# Designing a minibinder for a strand edge on a GIMAP-family GTPase

The surface we are concerned with was the exposed edge of a β-sheet, with aromatic side chains on one face and a small, mostly hydrophobic patch on the other. It belonged to our target, GTPase IMAP family member 9-like from Veneridae. Every structure and binding effect I describe was computed, not measured.

Target sequence: MSNYVRKIIVVGENGNGKSLTCNTLLGKEIFDGSRRSRTAGCETCYLHTRSVKLWVVDSPGMFEPVSVLAERALEIQNAVKECKDPHAFLIVFKADSRTDERNTNTIEMLRLIFGEVFFKHAIVVVTNAAKFKSDADFQSYRKQGKMSQIVDLCQGRIVRLENKDVTPQKKREMIDKVFALVDNVSRMGNFCYENKELHCHREMLEYHLKHVAANMPVNNQIEEMKRCLRENLQENGSDSGYYEVAKRH

Starting minibinder, 66 residues: MRELVFKTRGGGRHALFLDPDEVDDLDDDELDEYLEEILELFFDLDDEEDAEIVERIKEAFKRSRR

Predicted starting complex, target first:
Amino acid sequence: MSNYVRKIIVVGENGNGKSLTCNTLLGKEIFDGSRRSRTAGCETCYLHTRSVKLWVVDSPGMFEPVSVLAERALEIQNAVKECKDPHAFLIVFKADSRTDERNTNTIEMLRLIFGEVFFKHAIVVVTNAAKFKSDADFQSYRKQGKMSQIVDLCQGRIVRLENKDVTPQKKREMIDKVFALVDNVSRMGNFCYENKELHCHREMLEYHLKHVAANMPVNNQIEEMKRCLRENLQENGSDSGYYEVAKRH
Amino acid sequence: MRELVFKTRGGGRHALFLDPDEVDDLDDDELDEYLEEILELFFDLDDEEDAEIVERIKEAFKRSRR
């Protein structure tokens, strides 16, 4: 039984059904998937009912059309400023196609934005689940290529969602599965994401945003950010930034 | 559902959805306490600027109820 405020941050590429996933959890058509015309910031929705208290942050799309990855990364990182001590992150993937390169880049960016501790709170959400003709089809998908590595990073936490043309009963079942995973990873609200060295990540992103060449390829940008972060952690962070999981408020 | 829309000082758009069964029968004092408890999730009521924003949000909600 959960009566705590579930704090959930939703991340992923544009077009993967991130906003539709948020709407499914809220039971309302709140977030507009065509939000490119907005300020490119995070949007928050809080649902307060007798049975459900749900704080959802819909973050900007991971690889929206920007030439500098750090720009989008900073906007995504702001989700933990909007929603302090989040319980879970939903990493949204679309069922129909992804290359291992894109999946790798997604994971490396999330690591650069939030740190390795992110994955202790992460749940893989696979949208457009009607593409799976059977459970065996889904199990094959989750065991292929980089997806299997991503699922392993999230300690097996994965759920499939269909966000369109579902009955209210089916929608409730999907919401309950997501909440069960959130409740499990958050230990019923008693285990929240924290990265005491998040300022090092932010400083790296800010530096990269100011100094990277505008046309640098994605992989080169990622490698430069990794190098810069490593240097920042050596100078400003500490070995003690992440030793054990502890409750946070 | 009753809706409030606002921005924090960080600039993110927030939409709160409240159960009518929990708010429609509250008087103004009860509603103030109810809304403040929720809005503390998004604002620091000890901060003068945030407190002013919270008061404006509460008044806008009361006006929308009439």
């Amino acid at each position: 039984m959960s009566n705590y405020v579930r704090k959930i941050i939703v991340v992923g590429e544009n077009g993967n059904g991130k906003s539709l996933t948020c709407n499914t959890l809220l039971g309302k058509e709140i977030f507009d998937g065509s939000r490119r015309s907005r300020t490119a910031g995070c949007e928050t929705c809080y649902l307060h009912t007798r049975s459900v208290k749900l704080w959802v942050v819909d973050s900007p799309g991971m690889f929206e059309p920007v030439s500098v990855l750090a720009e989008r990364a900073l906007e995504i990182q702001n989700a933990v400023k909007e929603c302090k001590d989040p319980h879970a992150f939903l990493i949204v993937f679309k069922a129909d196609s992804r290359t291992d390169e894109r999946n790798t880049n997604t994971i490396e960016m999330l690591r650069l934005i939030f740190g390795e501790v992110f994955f202790k709170h992460a749940i893989v959400v696979v949208t457009n689940a009607a593409k799976f003709k059977s459970d065996a089809d889904f199990q094959s998908y989750r065991k292929q290529g980089k997806m299997s590595q991503i699922v392993d990073l999230c300690q097996g936490r994965i759920v499939r969602l269909e966000n369109k043309d579902v009955t209210p009963q089916k929608k409730r079942e999907m919401i309950d599965k997501v909440f069960a995973l959130v409740d499990n990873v958050s230990r019923m609200g008693n285990f929240c994401y924290e990265n005491k060295e998040l300022h090092c990540h932010r400083e790296m992103l800010e530096y990269h945003l100011k100094h990277v060449a505008a046309n640098m390829p994605v992989n080169n940008q990622i490698e430069e950010m990794k190098r810069c972060l490593r240097e920042n952690l050596q100078e400003n962070g500490s070995d003690s930034g992440y030793y054990e999981v502890a409750k946070r408020h | 559902m009753r809706e409030l829309v606002f921005k924090t000082r960080g600039g993110g758009r927030h939409a709160l959805f409240l159960d009518p069964d929990e708010v429609d029968d509250l008087d103004d004092d009860e509603l103030d306490e109810y809304l403040e408890e929720i809005l503390e999730l998004f604002f620091d009521l000890d901060d003068e600027e945030d407190a002013e924003i919270v008061e404006r949000i509460k008044e806008a909600f009361k006006r929308s109820r009439r």

The binder laid its second strand along that edge, its R13, A15, F17 and the loop residue D19 making backbone hydrogen bonds to the target's T44, Y46 and H48. On one face, binder F17 covered target K28, I30, C45 and L47. On the other, binder L16 and L18, with Y34, I38, L41 and F42 from the first helix, gathered around target Y46, H48 and W55.

Each mutant was made from the best design so far, which I'll call the current lead.

## 1. T8N

We begin with T8N, whose predicted binding was weaker than that of the starting design. In the binder's first strand, T8 had only grazed target E82, whereas asparagine hydrogen-bonded to it. That looked like a gain, so the contacts did not explain the loss. Threonine stayed.

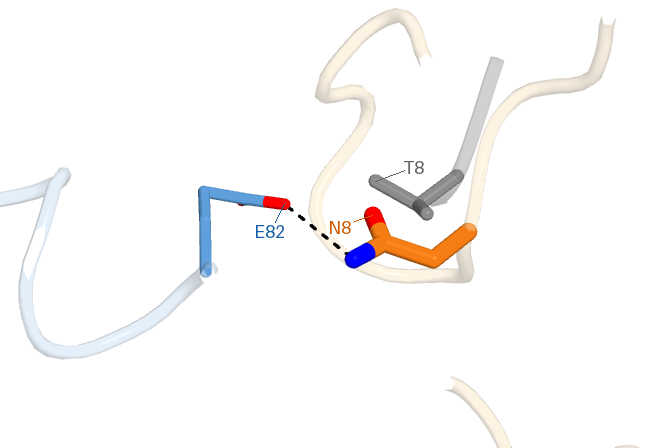
T8N beside target E82, with the old side chain gray, the new one orange and the target's residues blue. Only one of the repeated predictions is pictured each time, with dashes for its possible hydrogen bonds; the text follows the consensus of the predictions, so the two can differ.

## 2. F17W+L41V

Set against the current lead, F17W+L41V was a far weaker binder in the prediction. Binder F17 had covered the patch around target I30, and the helix residue L41 had rested on target Y46 and W55. The mutant could not be placed reliably. Tryptophan may have been too bulky, or valine too short, but the two were not separated.

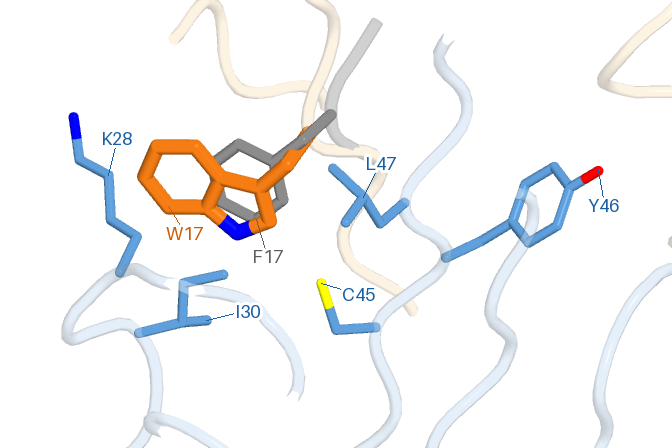
F17W among target K28, I30, C45, Y46 and L47.

## 3. L16E

With L16E, computed binding went down sharply. The leucine, on the binder's pairing strand, had lain against target Y46, and no dependable complex emerged without it. Burying a carboxylate beside an aromatic ring means stripping away its water, which was probably too costly here.

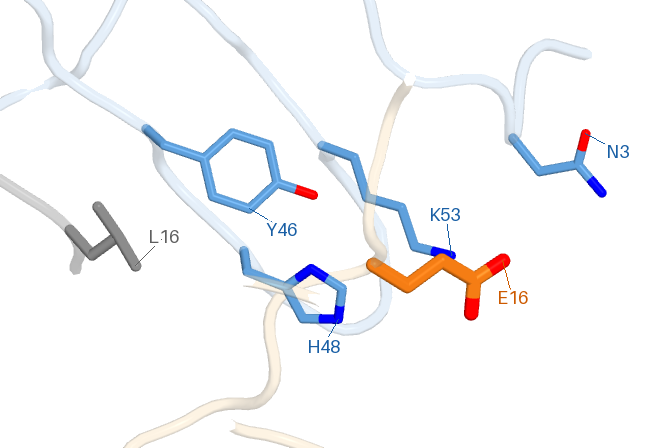
L16E, with the mutant laid onto the earlier design's pose, near target Y46, H48 and K53.

## 4. I38K+L41F

Swapping in I38K+L41F left a much weaker predicted binder. Both helix residues had touched target Y46, with I38 also reaching target H48 and L41 target W55. The mutant's position on the target was uncertain. I suspect the charge in a hydrophobic cluster, although the larger phenylalanine may also have fitted poorly.

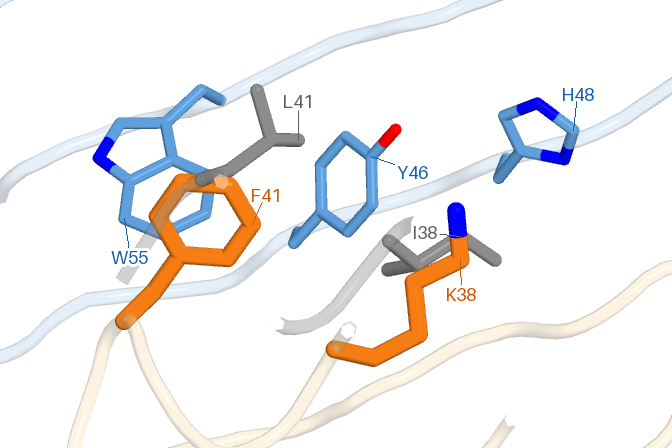
I38K+L41F with target Y46, H48 and W55.

## 5. T8H+I38W

For T8H+I38W, modelled binding was far lower. Binder T8 had been at the fringe near target E82, while I38 had sat against target Y46 and H48. Tryptophan could have crowded those rings, but there was no trustworthy structure to check, and histidine may have contributed.

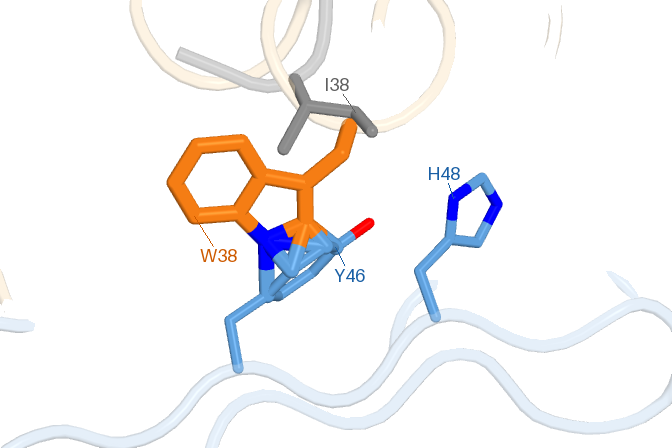
I38W next to target Y46 and H48.

## 6. D19T

Next came D19T, and its expected binding was far weaker than the current lead's. In the loop just after the pairing strand, binder D19 had made a backbone hydrogen bond with target H48 and touched target T49. The mutant found no convincing placement. A β-branched residue may have disfavored the loop's shape, though the old contacts alone did not explain so large a loss.

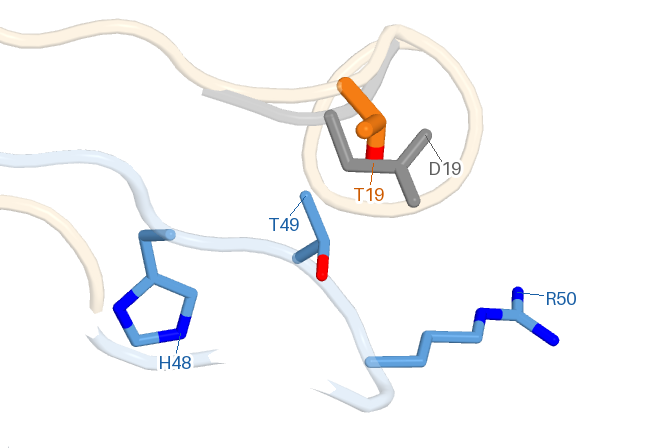
D19T alongside target H48, T49 and R50.

## 7. F42G

The F42G mutant, compared with the current lead, was predicted to bind far more weakly. Glycine removed the ring that the binder's helix had pressed against target Y46 and W55. New contacts appeared, including a backbone hydrogen bond from G42 to target K84 and a salt bridge from binder R13 to target E43. But binder L41 came off target Y46, and binder L18 off target H48, suggesting that the phenylalanine had helped seat this whole face.

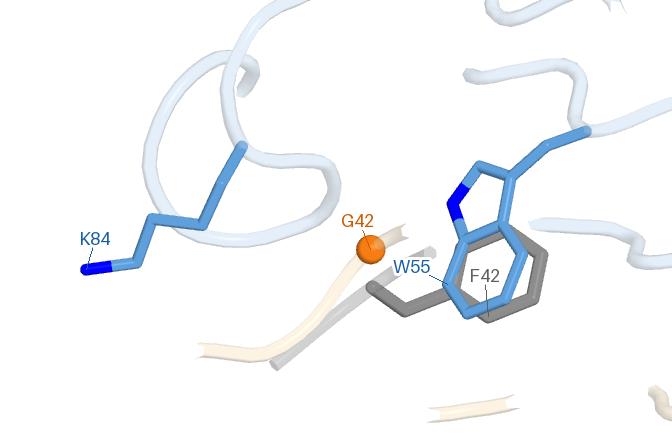
F42G, with the old binder laid onto the new pose, near target W55 and K84.

## 8. F17R+E22D

As for F17R+E22D, predicted binding went down. Arginine kept the strand's backbone bonds, but it no longer packed against target K28 or L47, and its positive charge sat close to that lysine. In the binder's loop, D22 formed a salt bridge with target R50 in place of a hydrogen bond to its backbone. Repulsion was a plausible cause, although either change could have hurt.

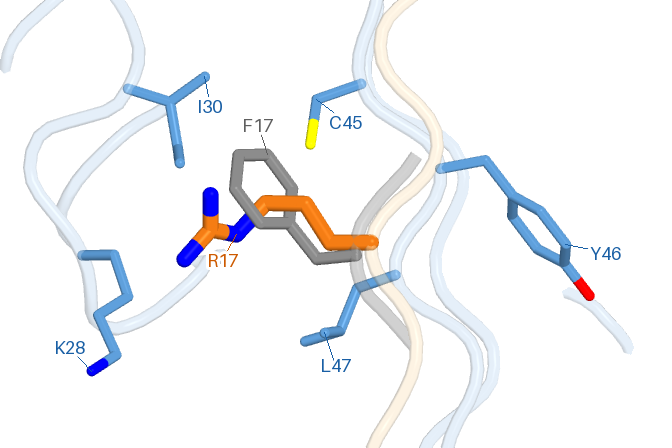
F17R amid target K28, I30, C45, Y46 and L47.

## 9. H14Y+F17R

Once H14Y+F17R went in, the binder ended up far weaker in the model. Tyrosine preserved histidine's packing against target T44 and its hydrogen bond to target E82. Arginine reached the backbone of target L26, but again lay near the like charge of target K28. The contacts did not show why this pair fell so far. The starting design remained the current lead.

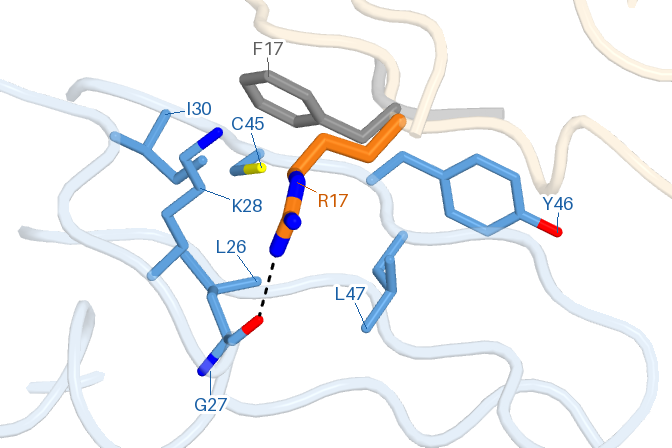
F17R with surrounding target residues, including L26, K28, I30 and C45.

## 10. F17L

For F17L, computed binding to the target was higher. Leucine covered the same target residues, K28, I30, C45 and L47, and kept the backbone bonds. Nearby, binder H14 gained a hydrogen bond to target T44 and binder A15 met target C45, while binder L18 and D19 lost contacts with target H48. Perhaps a smaller, uncharged hydrophobic side chain let the strand settle better. F17L was carried forward.

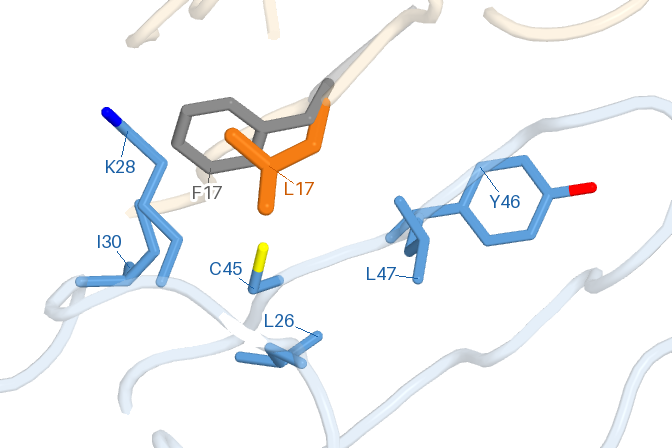
F17L with target L26, K28, I30, C45, Y46 and L47.

## 11. G10Y+D25E

The mutant assessed next was G10Y+D25E, and its predicted binding was stronger than the current lead's. Neither binder loop position had been in steady contact with the target. Y10 now lay against K81 and E82 on a target helix, while E25 still had no lasting partner. A ring covering the aliphatic stems of those charged residues seemed the likelier explanation, though neither change was tried alone. Both were kept.

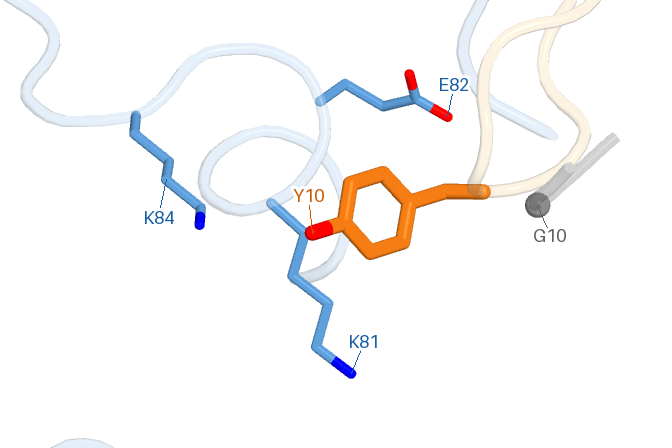
G10Y near target K81, E82 and K84.

## 12. H14V+L16V

H14V+L16V, set against that new lead, was a stronger predicted binder. Binder V14 still touched target T44, but gave up histidine's hydrogen bond there and its packing against target C45 and Y46. Binder V16 stayed on target Y46. Meanwhile, binder R13 added a backbone bond to target C42, and binder L18 returned to target H48. Valine favors β-strands, so the pair may have steadied the binding edge. Both changes joined the current lead.

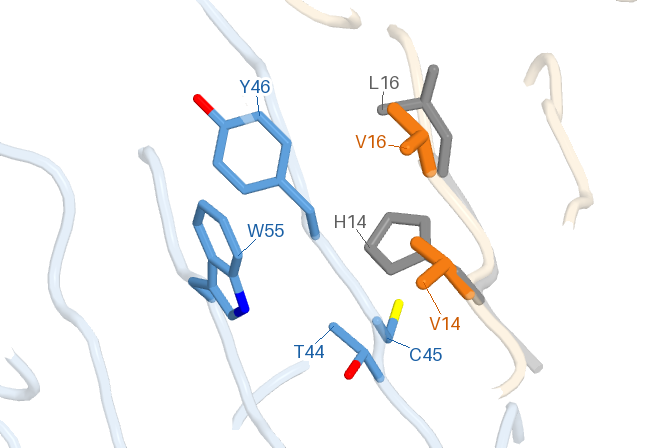
H14V+L16V with target T44, C45, Y46 and W55.

## 13. R9T

With R9T, expected binding stayed about where it was. Neither side chain at this binder loop position engaged the target consistently. Binder R13 lost its backbone bond to target C42, apparently at little cost. The change was not kept.

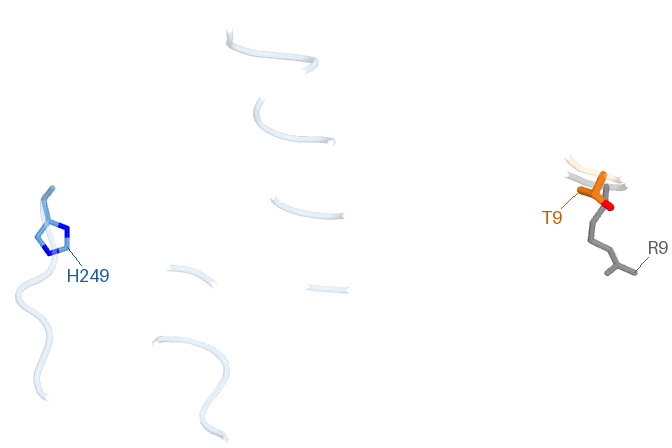
R9T shown with target H249.

## 14. L17R+I38E

Putting in L17R+I38E produced a far weaker binder, as modelled. Arginine retained the backbone bonds but once more brought its charge near target K28. In the binder's helix, glutamate hydrogen-bonded to target Y46 and H48, yet lost isoleucine's packing against the tyrosine. Both faces had received a charge, and the new bonds presumably failed to repay the cost, however it was shared between the changes.

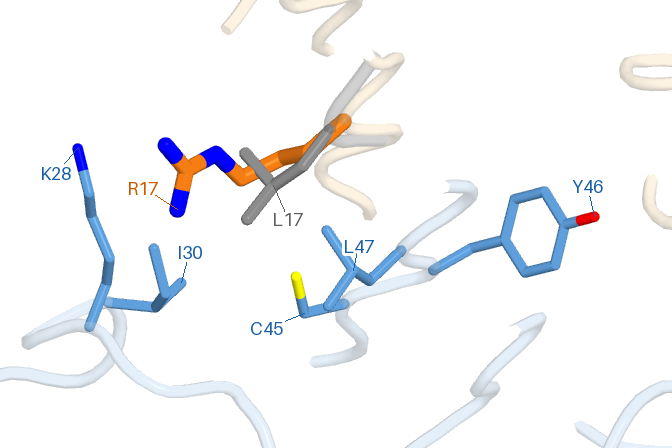
L17R among target K28, I30, C45, Y46 and L47.

## 15. R13S

For R13S, predicted binding held steady. Serine made the same backbone hydrogen bonds to target C42 and T44 as arginine had. This strand position seemed to work through its main chain, leaving the long side chain dispensable. The current lead kept R13.

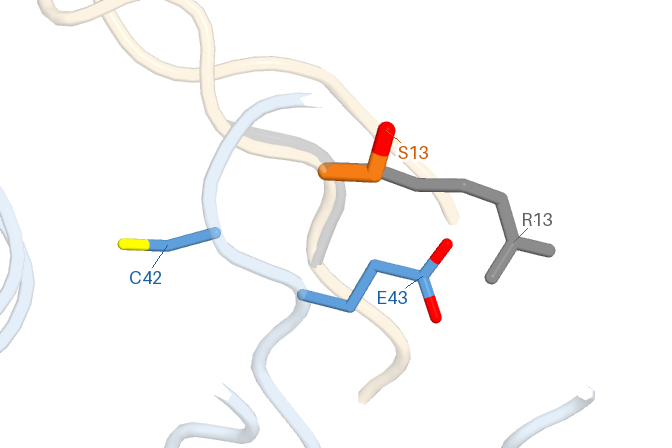
R13S beside target C42 and E43.

## 16. Y10F

We turn to Y10F, whose computed binding was on par with the current lead's. Phenylalanine lay against target K81 and E82 just as tyrosine had, suggesting that the hydroxyl added little to this loop contact. Tyrosine was retained.

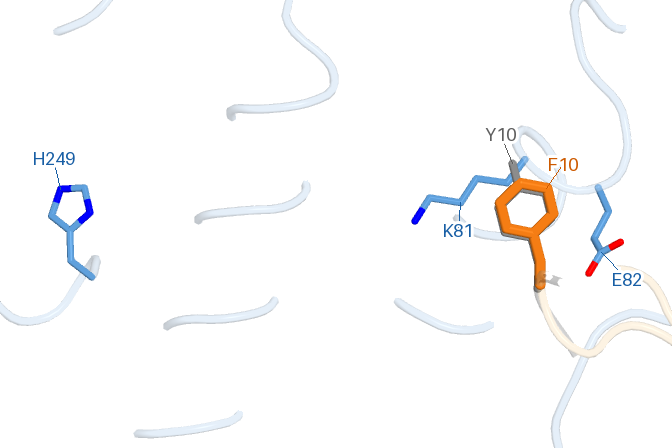
Y10F with target K81, E82 and H249.

## 17. A15F

Beside the current lead, A15F was a roughly equivalent binder in the prediction. This strand position kept its backbone bonds to target T44 and Y46, and the ring added packing against target I30, F31 and C45. Binder R13 traded its backbone bond with target C42 for a salt bridge with target E43. There was evidently room for a ring, but no net reward, and alanine stayed.

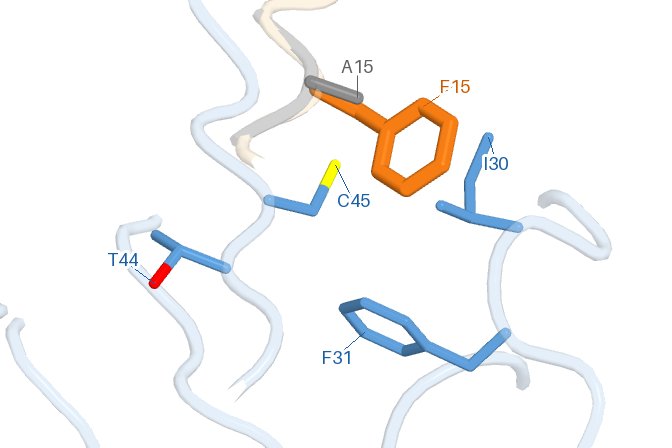
A15F near target I30, F31, T44 and C45.

## 18. R9T+V16K

In the case of R9T+V16K, predicted binding dropped steeply. Binder R9 had lacked a steady partner, whereas V16 had leaned on target Y46, and the mutant gave no reliable arrangement. Since R9T alone had been neutral, lysine was the probable cause. Like glutamate earlier, it put a charge where a hydrophobic side chain had met the ring.

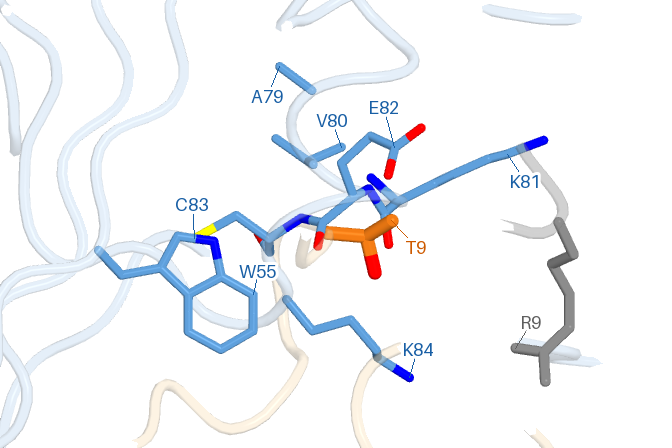
R9T, with the mutant laid onto the earlier design's pose, shown with target W55 and A79 through K84.

## What this target wants from a binder

The best design overall came from mutant 12 and carried G10Y+H14V+L16V+F17L+D25E. Its predicted binding was far stronger than the starting design's, and its interface was modelled with confidence.

Final sequence: MRELVFKTRYGGRVAVLLDPDEVDELDDDELDEYLEEILELFFDLDDEEDAEIVERIKEAFKRSRR

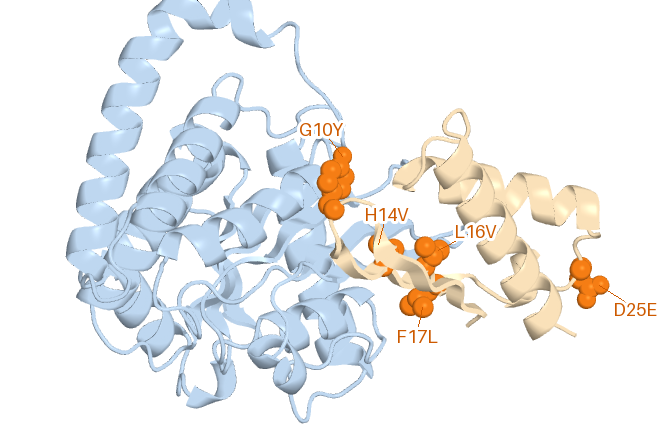
The whole final complex, with the target pale blue, the binder pale orange and the side chains that differ from the start as orange spheres.

The predictions favored a binder strand whose positions 13, 15 and 17 paired, backbone to backbone, with the target from C42 to H48. Binder position 13 tolerated serine and position 15 phenylalanine, while valines at 14 and 16 did well together. At 17, leucine was the best side chain tried for the patch of target K28, I30, C45 and L47.

On the other face, they favored hydrophobic cover for target Y46, H48 and W55, supplied by binder V16, L18, Y34, I38, L41 and F42. An aromatic ring at binder position 10, either tyrosine or phenylalanine, extended the interface to target K81 and E82.

They argued against either charge at binder position 16, glycine at 42, threonine at 19 and asparagine at 8. Arginine or tryptophan at 17, a charge or tryptophan at 38, and replacements for L41 also fared poorly, though these were tried only in pairs. Overall, an extra hydrogen bond or salt bridge was no guarantee of improvement, and the predictions preferred well-fitted hydrophobic side chains on both faces of the paired strand.